# Nanobody design against a putative phosphatase from Alteromonadales

Target, a putative phosphatase from Alteromonadales: MNIHPFETLALSNGAKLLFTPCPGTKAVNLEQSILQLKQQGVSMLLTLMFDKEMLENNAIKLPLLCHKYKIQWLQLPIIDDEAPQEAFHQEWQKKKDRILNEIKNKGVVAVHCKGGTGRTGTVISLLLLQLGWSADKIKQEVQLIKPKALRIQKQINYLNSQLKNSADKF

Starting nanobody, numbered sequentially along the chain: QVQLQESGGGLVQPGGSLRLSCAASGSIDDIALTGWYRQAPGKQRELVAAIFSSGYTYYADSVKGRFTISRDNAKNTVYLQMNSLKPEDTAVYYCTALDEDPQKLYWGQGTQVTVSS

Here is the predicted structure of the unmutated complex.
Amino acid sequence: MNIHPFETLALSNGAKLLFTPCPGTKAVNLEQSILQLKQQGVSMLLTLMFDKEMLENNAIKLPLLCHKYKIQWLQLPIIDDEAPQEAFHQEWQKKKDRILNEIKNKGVVAVHCKGGTGRTGTVISLLLLQLGWSADKIKQEVQLIKPKALRIQKQINYLNSQLKNSADKF
Amino acid sequence: QVQLQESGGGLVQPGGSLRLSCAASGSIDDIALTGWYRQAPGKQRELVAAIFSSGYTYYADSVKGRFTISRDNAKNTVYLQMNSLKPEDTAVYYCTALDEDPQKLYWGQGTQVTVSS
């Protein structure tokens, strides 16, 4: 049986954060990837790719497929191997409360980039910071699930800039 | 809250051209994409072309090189230029717009395109 892969970080309130690669780029096509994510209970999908990168990966139809299967689709694009920049921040300011409310209401939020590791790990870490987790706990839990996450210095520096206390470092 | 009005359909011979228009009104500031679906008799609706707020375009393989989607932001209108039309292009064409907040797909009423000799 061919499946679209994902890894789960379960939260104590019953919510889940899923790390996943770009739908349609593994053993199953784009629509089947979205259907399988829905079957895992996913109610919100965060796409960390620009439209050009989505087109290059045959994923440009994601917003329409998410709508079809009643998954909220939100785009917060980040350049591959980079920290979040202005395009991300503009979308984050508009969308962060909606994302955080989904998590607080026990939702299942999937986060993807191309590979589901670097950019995905960065954004999942940012979400956990907003939920009150310490940098040490985030690093431990995220790297347990994705050992190669949180390895790019620009992304680490970004996450440290989001801390309120400089003694709490990634 | 989004209203879509299509125009430009009709009867055309194979090899001919038509231009469809879709004028959008209402609460349009958060539209993520505007596009065209078509539905031939007995078939499911299929996405033909889309233009995203970024300006990127999508085309179904069956229409690439023959159809061109474009946008006039001053008129809030999206156009589908359809060249080299084939009998297989016969369908009702629907303008669509995907709103980001709330996430909702709006539809026009459809316009008939018939390609026949």

All structures and outcomes here are computed predictions, and none was confirmed by experiment.

## Trial 1: L33->F and Y56->L

Together, L33->F and Y56->L were predicted to be deleterious. In the starting baseline, L33 in CDR1 had rested on target L64, and Y56 in CDR2 had covered target D51, K52 and L55. The variant could not be placed reliably, so neither the added bulk nor the lost ring could be singled out.

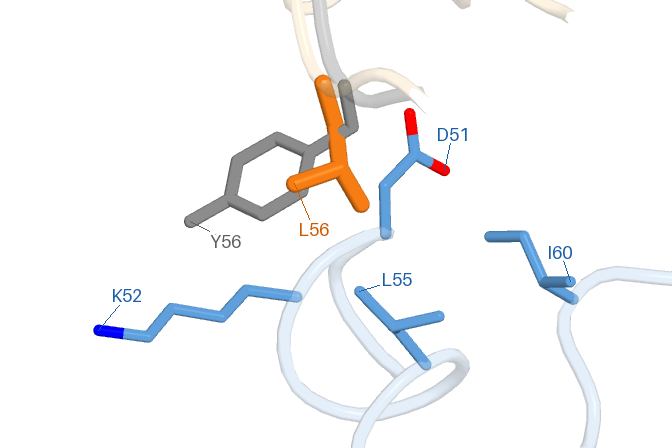
Y56->L near target D51, K52, L55 and I60, with the old side chain gray, the new one orange and target residues blue. Dashes in these pictures mark polar contacts in a single prediction; the text goes by what most predictions agree on, which may be fewer bonds.

## Trial 2: F52->Y and T57->I

The CDR2 pair F52->Y and T57->I was also predicted to be deleterious. F52 had lain against I60 in a target loop, while T57 only grazed target L55. One edit added a hydroxyl and the other removed one, but no dependable pose showed which mattered.

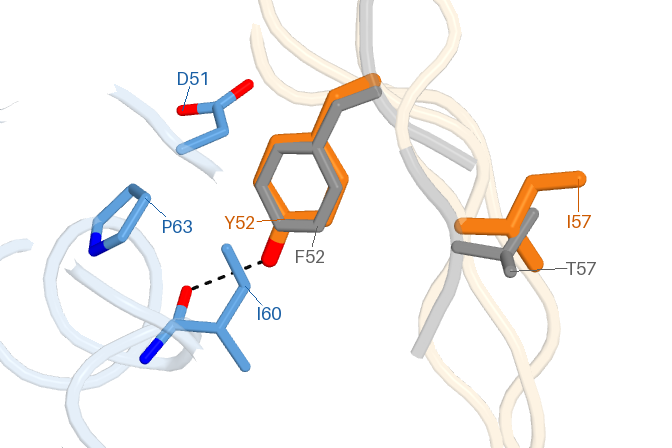
F52->Y and T57->I with target D51, I60 and P63.

## Trial 3: Y56->T and L105->P

For Y56->T with L105->P, the prediction was strongly deleterious. Besides Y56's packing, the edits disturbed L105 in CDR3, which had leaned on target H67 and hydrogen-bonded to it through the backbone. Proline restricts the backbone and lacks an amide hydrogen, a plausible liability here, though the variant's placement was too uncertain to tell.

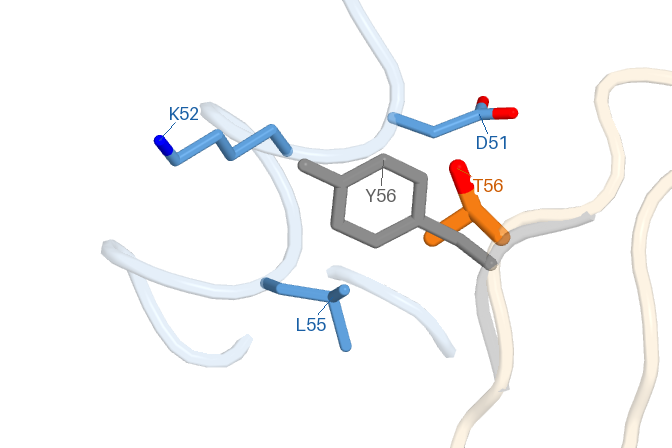
Y56->T beside target D51, K52 and L55.

## Trial 4: L33->I and Y56->F

Combining L33->I with Y56->F was predicted to be deleterious. Both were conservative, moving the side-chain branch beside target L64 and removing a hydroxyl near target D51 and K52. No reliable complex emerged, and the loss went unexplained.

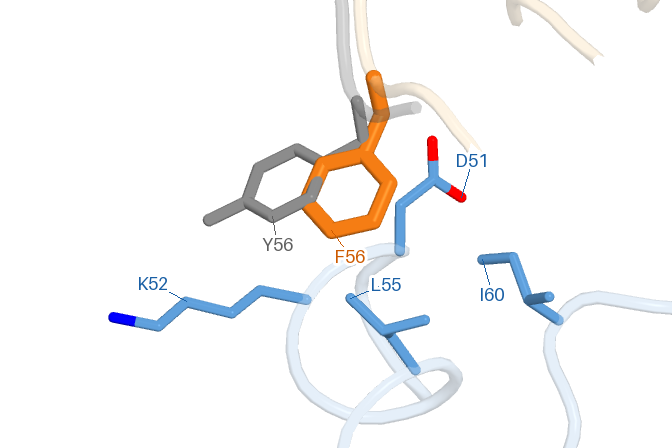
Y56->F among target D51, K52, L55 and I60.

## Trial 5: D30->N and L33->S

The CDR1 edits D30->N and L33->S were predicted to be beneficial, and both entered the baseline. Binder position 30 made no lasting contact in either form. S33 only brushed target L64, but L98 in CDR3 now packed there. The smaller side chain may have let the loops settle differently, or removing a negative charge may have helped.

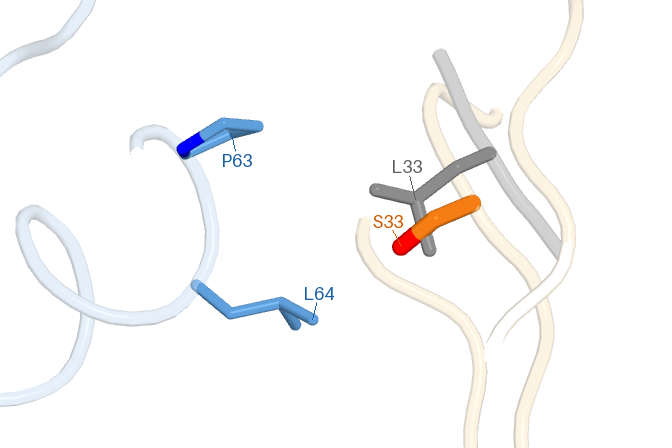
L33->S next to target P63 and L64.

## Trial 6: F52->Y and E100->D

Pairing F52->Y with E100->D was predicted to be strongly deleterious. In the new baseline, F52 reached across target I60, P63 and L64, and E100 in CDR3 lay on target W73. A hydroxyl on that nonpolar patch or a shorter acid could have been costly, but the model offered no trustworthy arrangement.

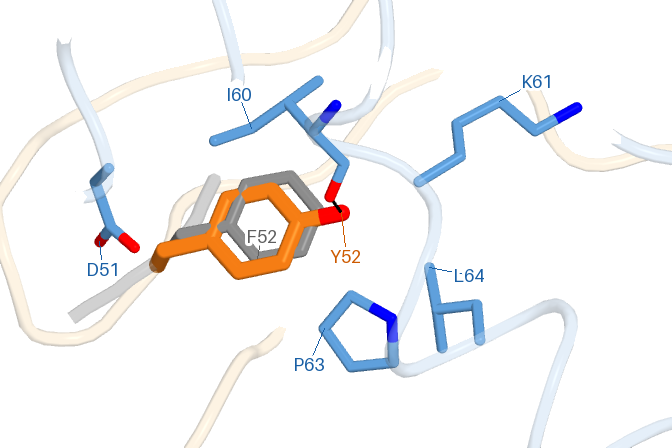
F52->Y with target D51, I60, K61, P63 and L64.

## Trial 7: S33->L and E100->D

S33->L and E100->D were jointly predicted to be deleterious. The restored L33 packed on target P63 and L64, and D100 traded contact with target W73 for a salt bridge to K95. Binder Q103 gained packing on target Q72, but binder L98 left target L64 and binder Y58 lost its hydrogen bond to target K61. The new contacts apparently did not repay the losses.

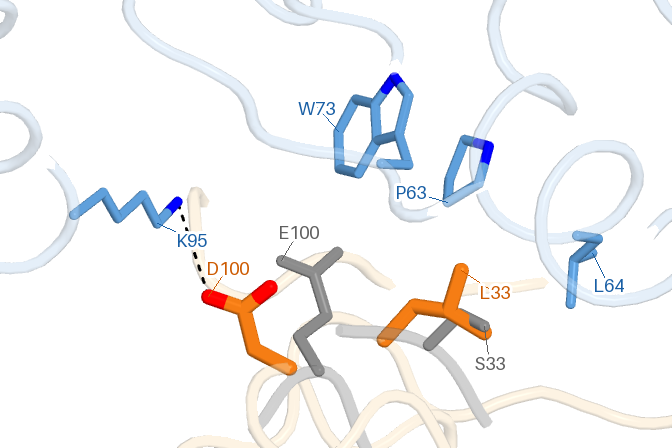
E100->D and S33->L with target P63, L64, W73 and K95.

## Trial 8: F52->L and L105->F

A strongly deleterious effect was predicted for F52->L with L105->F. These took an aromatic ring away from target I60, P63 and L64 and introduced one where L105 had met target H67. Both positions stayed hydrophobic, suggesting that shape mattered, although no credible pose supported that reading.

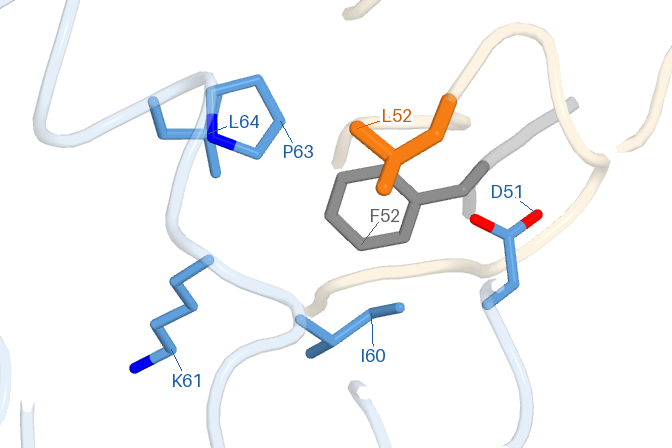
F52->L facing target D51, I60, K61, P63 and L64.

## Trial 9: F52->N and K104->H

F52->N with K104->H was likewise predicted to be strongly deleterious. K104 in CDR3 had only skimmed target H67, so replacing F52 with a small polar amide against the target's nonpolar patch seemed the likelier cause. The variant had no convincing placement to check this against.

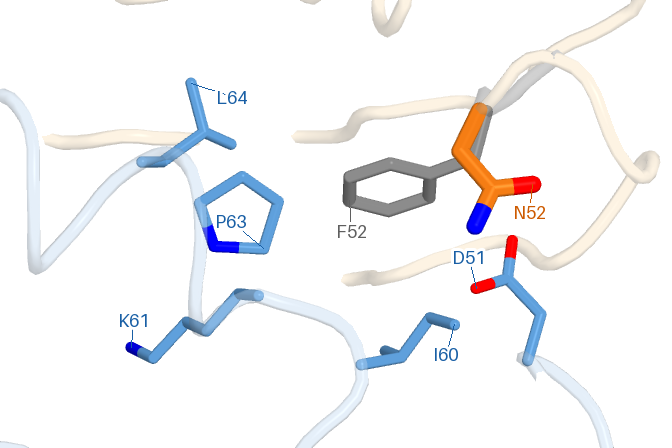
F52->N, laid onto the baseline's pose, with target D51, I60, K61, P63 and L64.

## Trial 10: F52->Y and Q103->N

The prediction for F52->Y with Q103->N was strongly deleterious. Q103 in CDR3 had packed on target H67 and hydrogen-bonded to the backbone of target I71 and W73. Asparagine, one methylene shorter, might not have reached those fixed partners, but the pose was unresolved and binder position 52 had changed too.

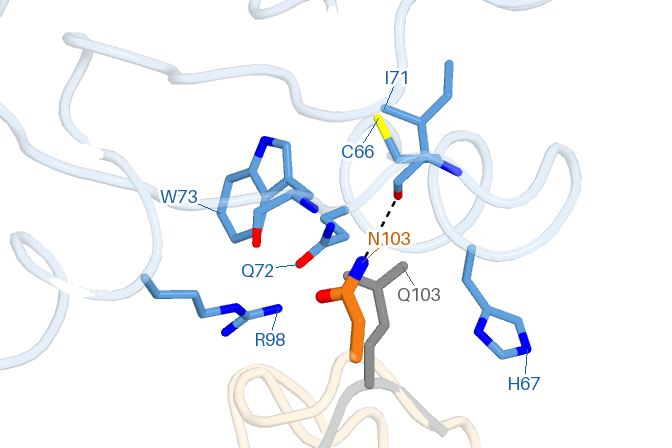
Q103->N with target C66, H67, I71, Q72, W73 and R98.

## Trial 11: F52->L and E100->R

Introducing F52->L and E100->R was predicted to be strongly deleterious. The first shrank the side chain on target I60, and the second reversed the charge beside target W73. Repulsion from the target's nearby K95 and R98 was a reasonable guess, though the modelled complex was too uncertain to interpret.

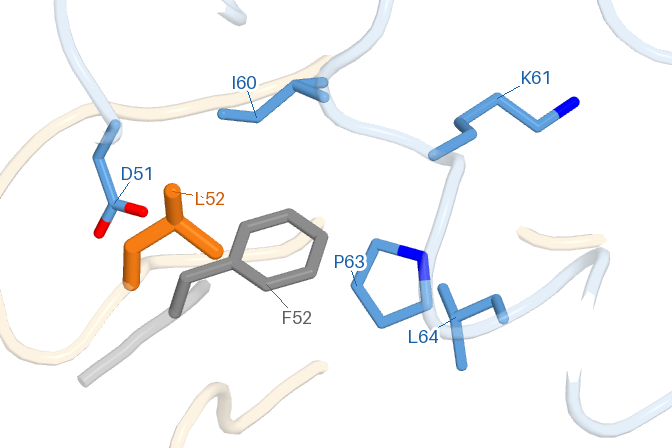
F52->L against target D51, I60, K61, P63 and L64.

## Trial 12: E100->D and D101->E

Swapping the CDR3 acids, E100->D and D101->E, was predicted to be deleterious. The longer E101 formed a salt bridge with target R98, which D101 had scarcely reached. D100, however, gave up the packing on target W73 and only grazed W73, K95 and R98. Net charge was unchanged, so reach probably mattered.

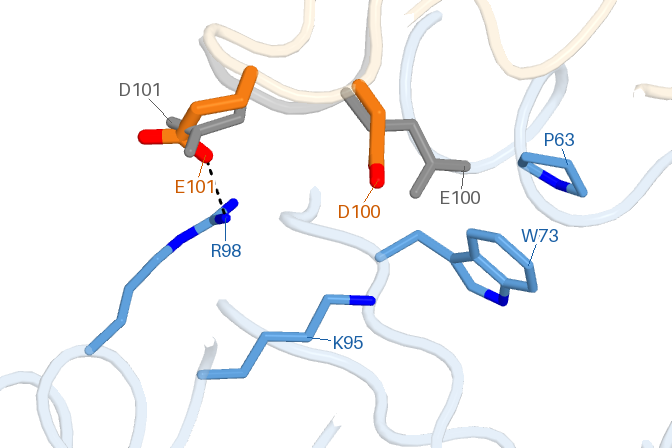
E100->D and D101->E with target P63, W73, K95 and R98.

## Trial 13: I28->T and A32->L

I28->T and A32->L, both in CDR1, were predicted to be strongly beneficial and were carried forward. Neither original residue had held a contact, nor did T28, but L32 now packed on W73 in a target strand. Covering that indole with a hydrophobic side chain was the likeliest source of the gain, although the edits were not separated. The gain came despite binder E100 moving close to the like-charged target E91.

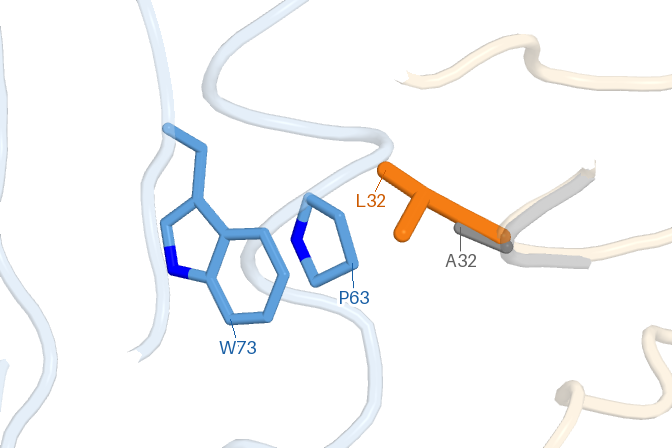
A32->L beside target P63 and W73.

## Trial 14: S33->L and Y56->V

S33->L with Y56->V was predicted to be beneficial, giving a new baseline. L33 regained packing on target L64, while V56 kept target D51, L55 and I60 and let go of K52. Binder F52 withdrew from target P63 and L64, and binder Y58 lost its hydrogen bond to target K61. Since S33->L had also been part of a deleterious pair, its value probably depended on the surrounding residues.

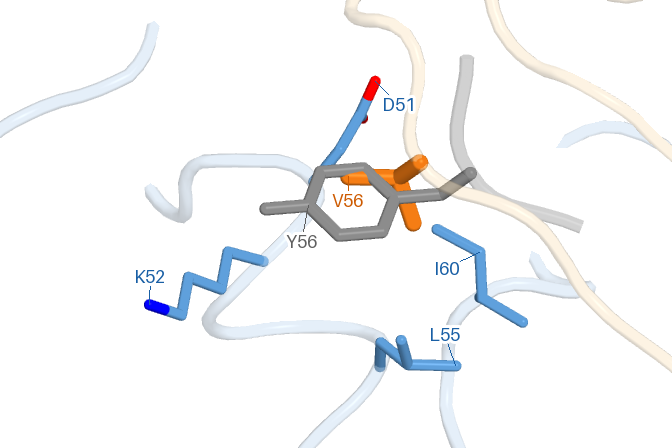
Y56->V with target D51, K52, L55 and I60.

## Trial 15: N30->D and L98->K

Making N30->D and L98->K was predicted to be deleterious. Binder position 30 still had no stable contact. K98 kept target H67 but lost P63, which binder L33 picked up, and binder Q103 lost its hydrogen bond to the target I71 backbone. A charged side chain probably suited this helical surface less well than leucine, though D30 may have contributed.

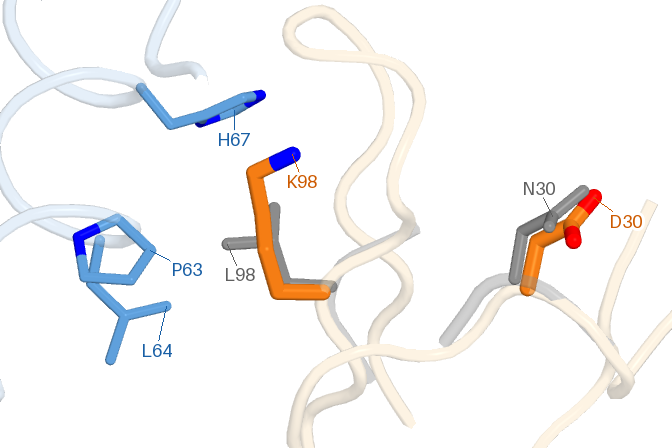
L98->K and N30->D with target P63, L64 and H67.

## Trial 16: F52->Y and V56->T

F52->Y and V56->T together were predicted to be neutral, and the baseline stayed. Y52 kept its packing on target I60 and added a hydrogen bond to that residue's backbone. T56 retained target D51 and L55 but lost I60. The changes may have cancelled, and tyrosine at binder position 52 was evidently tolerable in this setting.

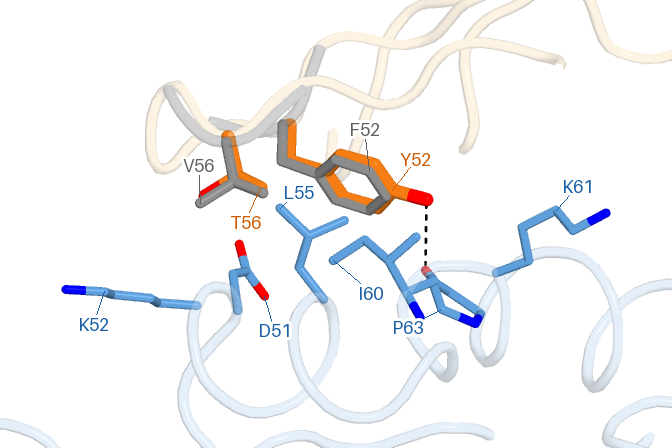
V56->T and F52->Y with target D51, K52, L55, I60, K61 and P63.

## Trial 17: D101->E and K104->A

The prediction for D101->E with K104->A was neutral, and neither was kept. D101 by now formed a salt bridge with target R98, and E101 preserved it. Binder position 104 merely brushed target H67 as lysine or alanine. This tolerance of E101 pointed to E100->D as the likelier problem in trial 12.

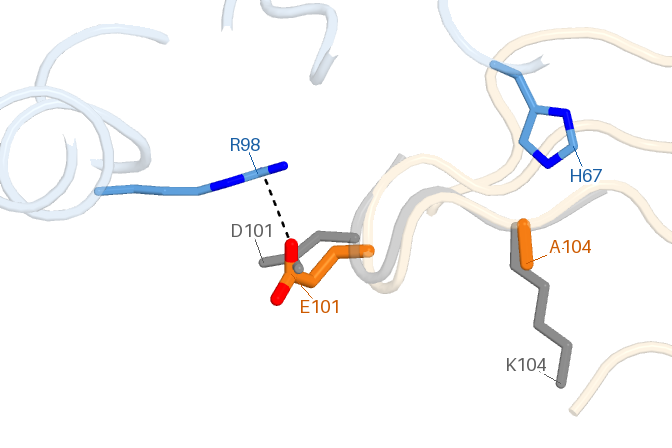
D101->E and K104->A with target H67 and R98.

## Trial 18: F52->L and S54->R

The CDR2 edits F52->L and S54->R were predicted to be deleterious. L52 still packed on target I60 and added D51, and binder Q103 gained target Q72. R54 reached a salt bridge with target E91 but abandoned the hydrogen bond and packing that S54 had made with D51. A flexible ion pair may have been a poor exchange, although the missing ring of F52 could also have counted.

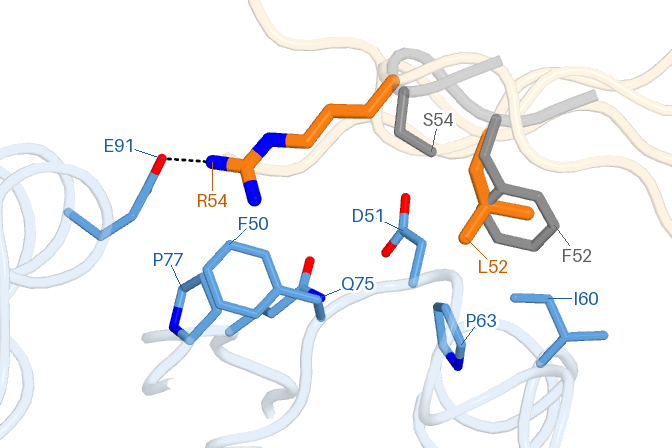
S54->R and F52->L with target F50, D51, I60, P63, Q75, P77 and E91.

## The final design

The best design came from trial 14. It carried I28->T, D30->N, A32->L and Y56->V, with L33 restored. Its interface was modelled with confidence, and the edits together were predicted to be strongly beneficial relative to the start.

Final sequence: QVQLQESGGGLVQPGGSLRLSCAASGSTDNILLTGWYRQAPGKQRELVAAIFSSGVTYYADSVKGRFTISRDNAKNTVYLQMNSLKPEDTAVYYCTALDEDPQKLYWGQGTQVTVSS

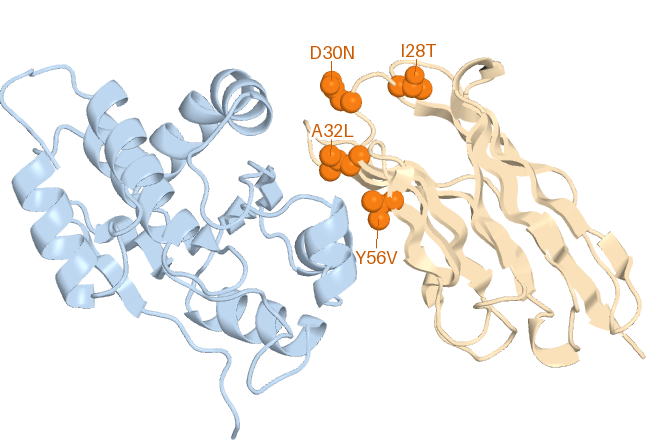
The final complex, with the target pale blue, the binder pale orange and side chains that differ from the start as orange spheres.

## What the target wants from a binder

The predictions favored hydrophobic cover along the target's nonpolar surface. Binder L32 on target W73 accompanied the largest gain. L33 and framework L47 covered target L64, while L98 and L105 met target H67, with L98 also on P63. In CDR2, aromatic F52 and Y58 lay on target I60, and a compact V56 sufficed against target D51, L55 and I60.

The favored polar contacts appeared to depend on reach: a small hydrogen-bonding S54 at target D51, a full-length Q103 at the backbone of target I71 and W73, glutamate at binder position 100 for target K95, and either acid at 101 for target R98.

The predictions disfavored variants with leucine or asparagine at binder position 52, arginine at 54, lysine at 98, aspartate or arginine at 100, asparagine at 103, and proline or phenylalanine at 105. All were tried in pairs, so each remained a suspect rather than an isolated cause. A new salt bridge did not ensure a predicted gain when existing packing or hydrogen bonds were given up.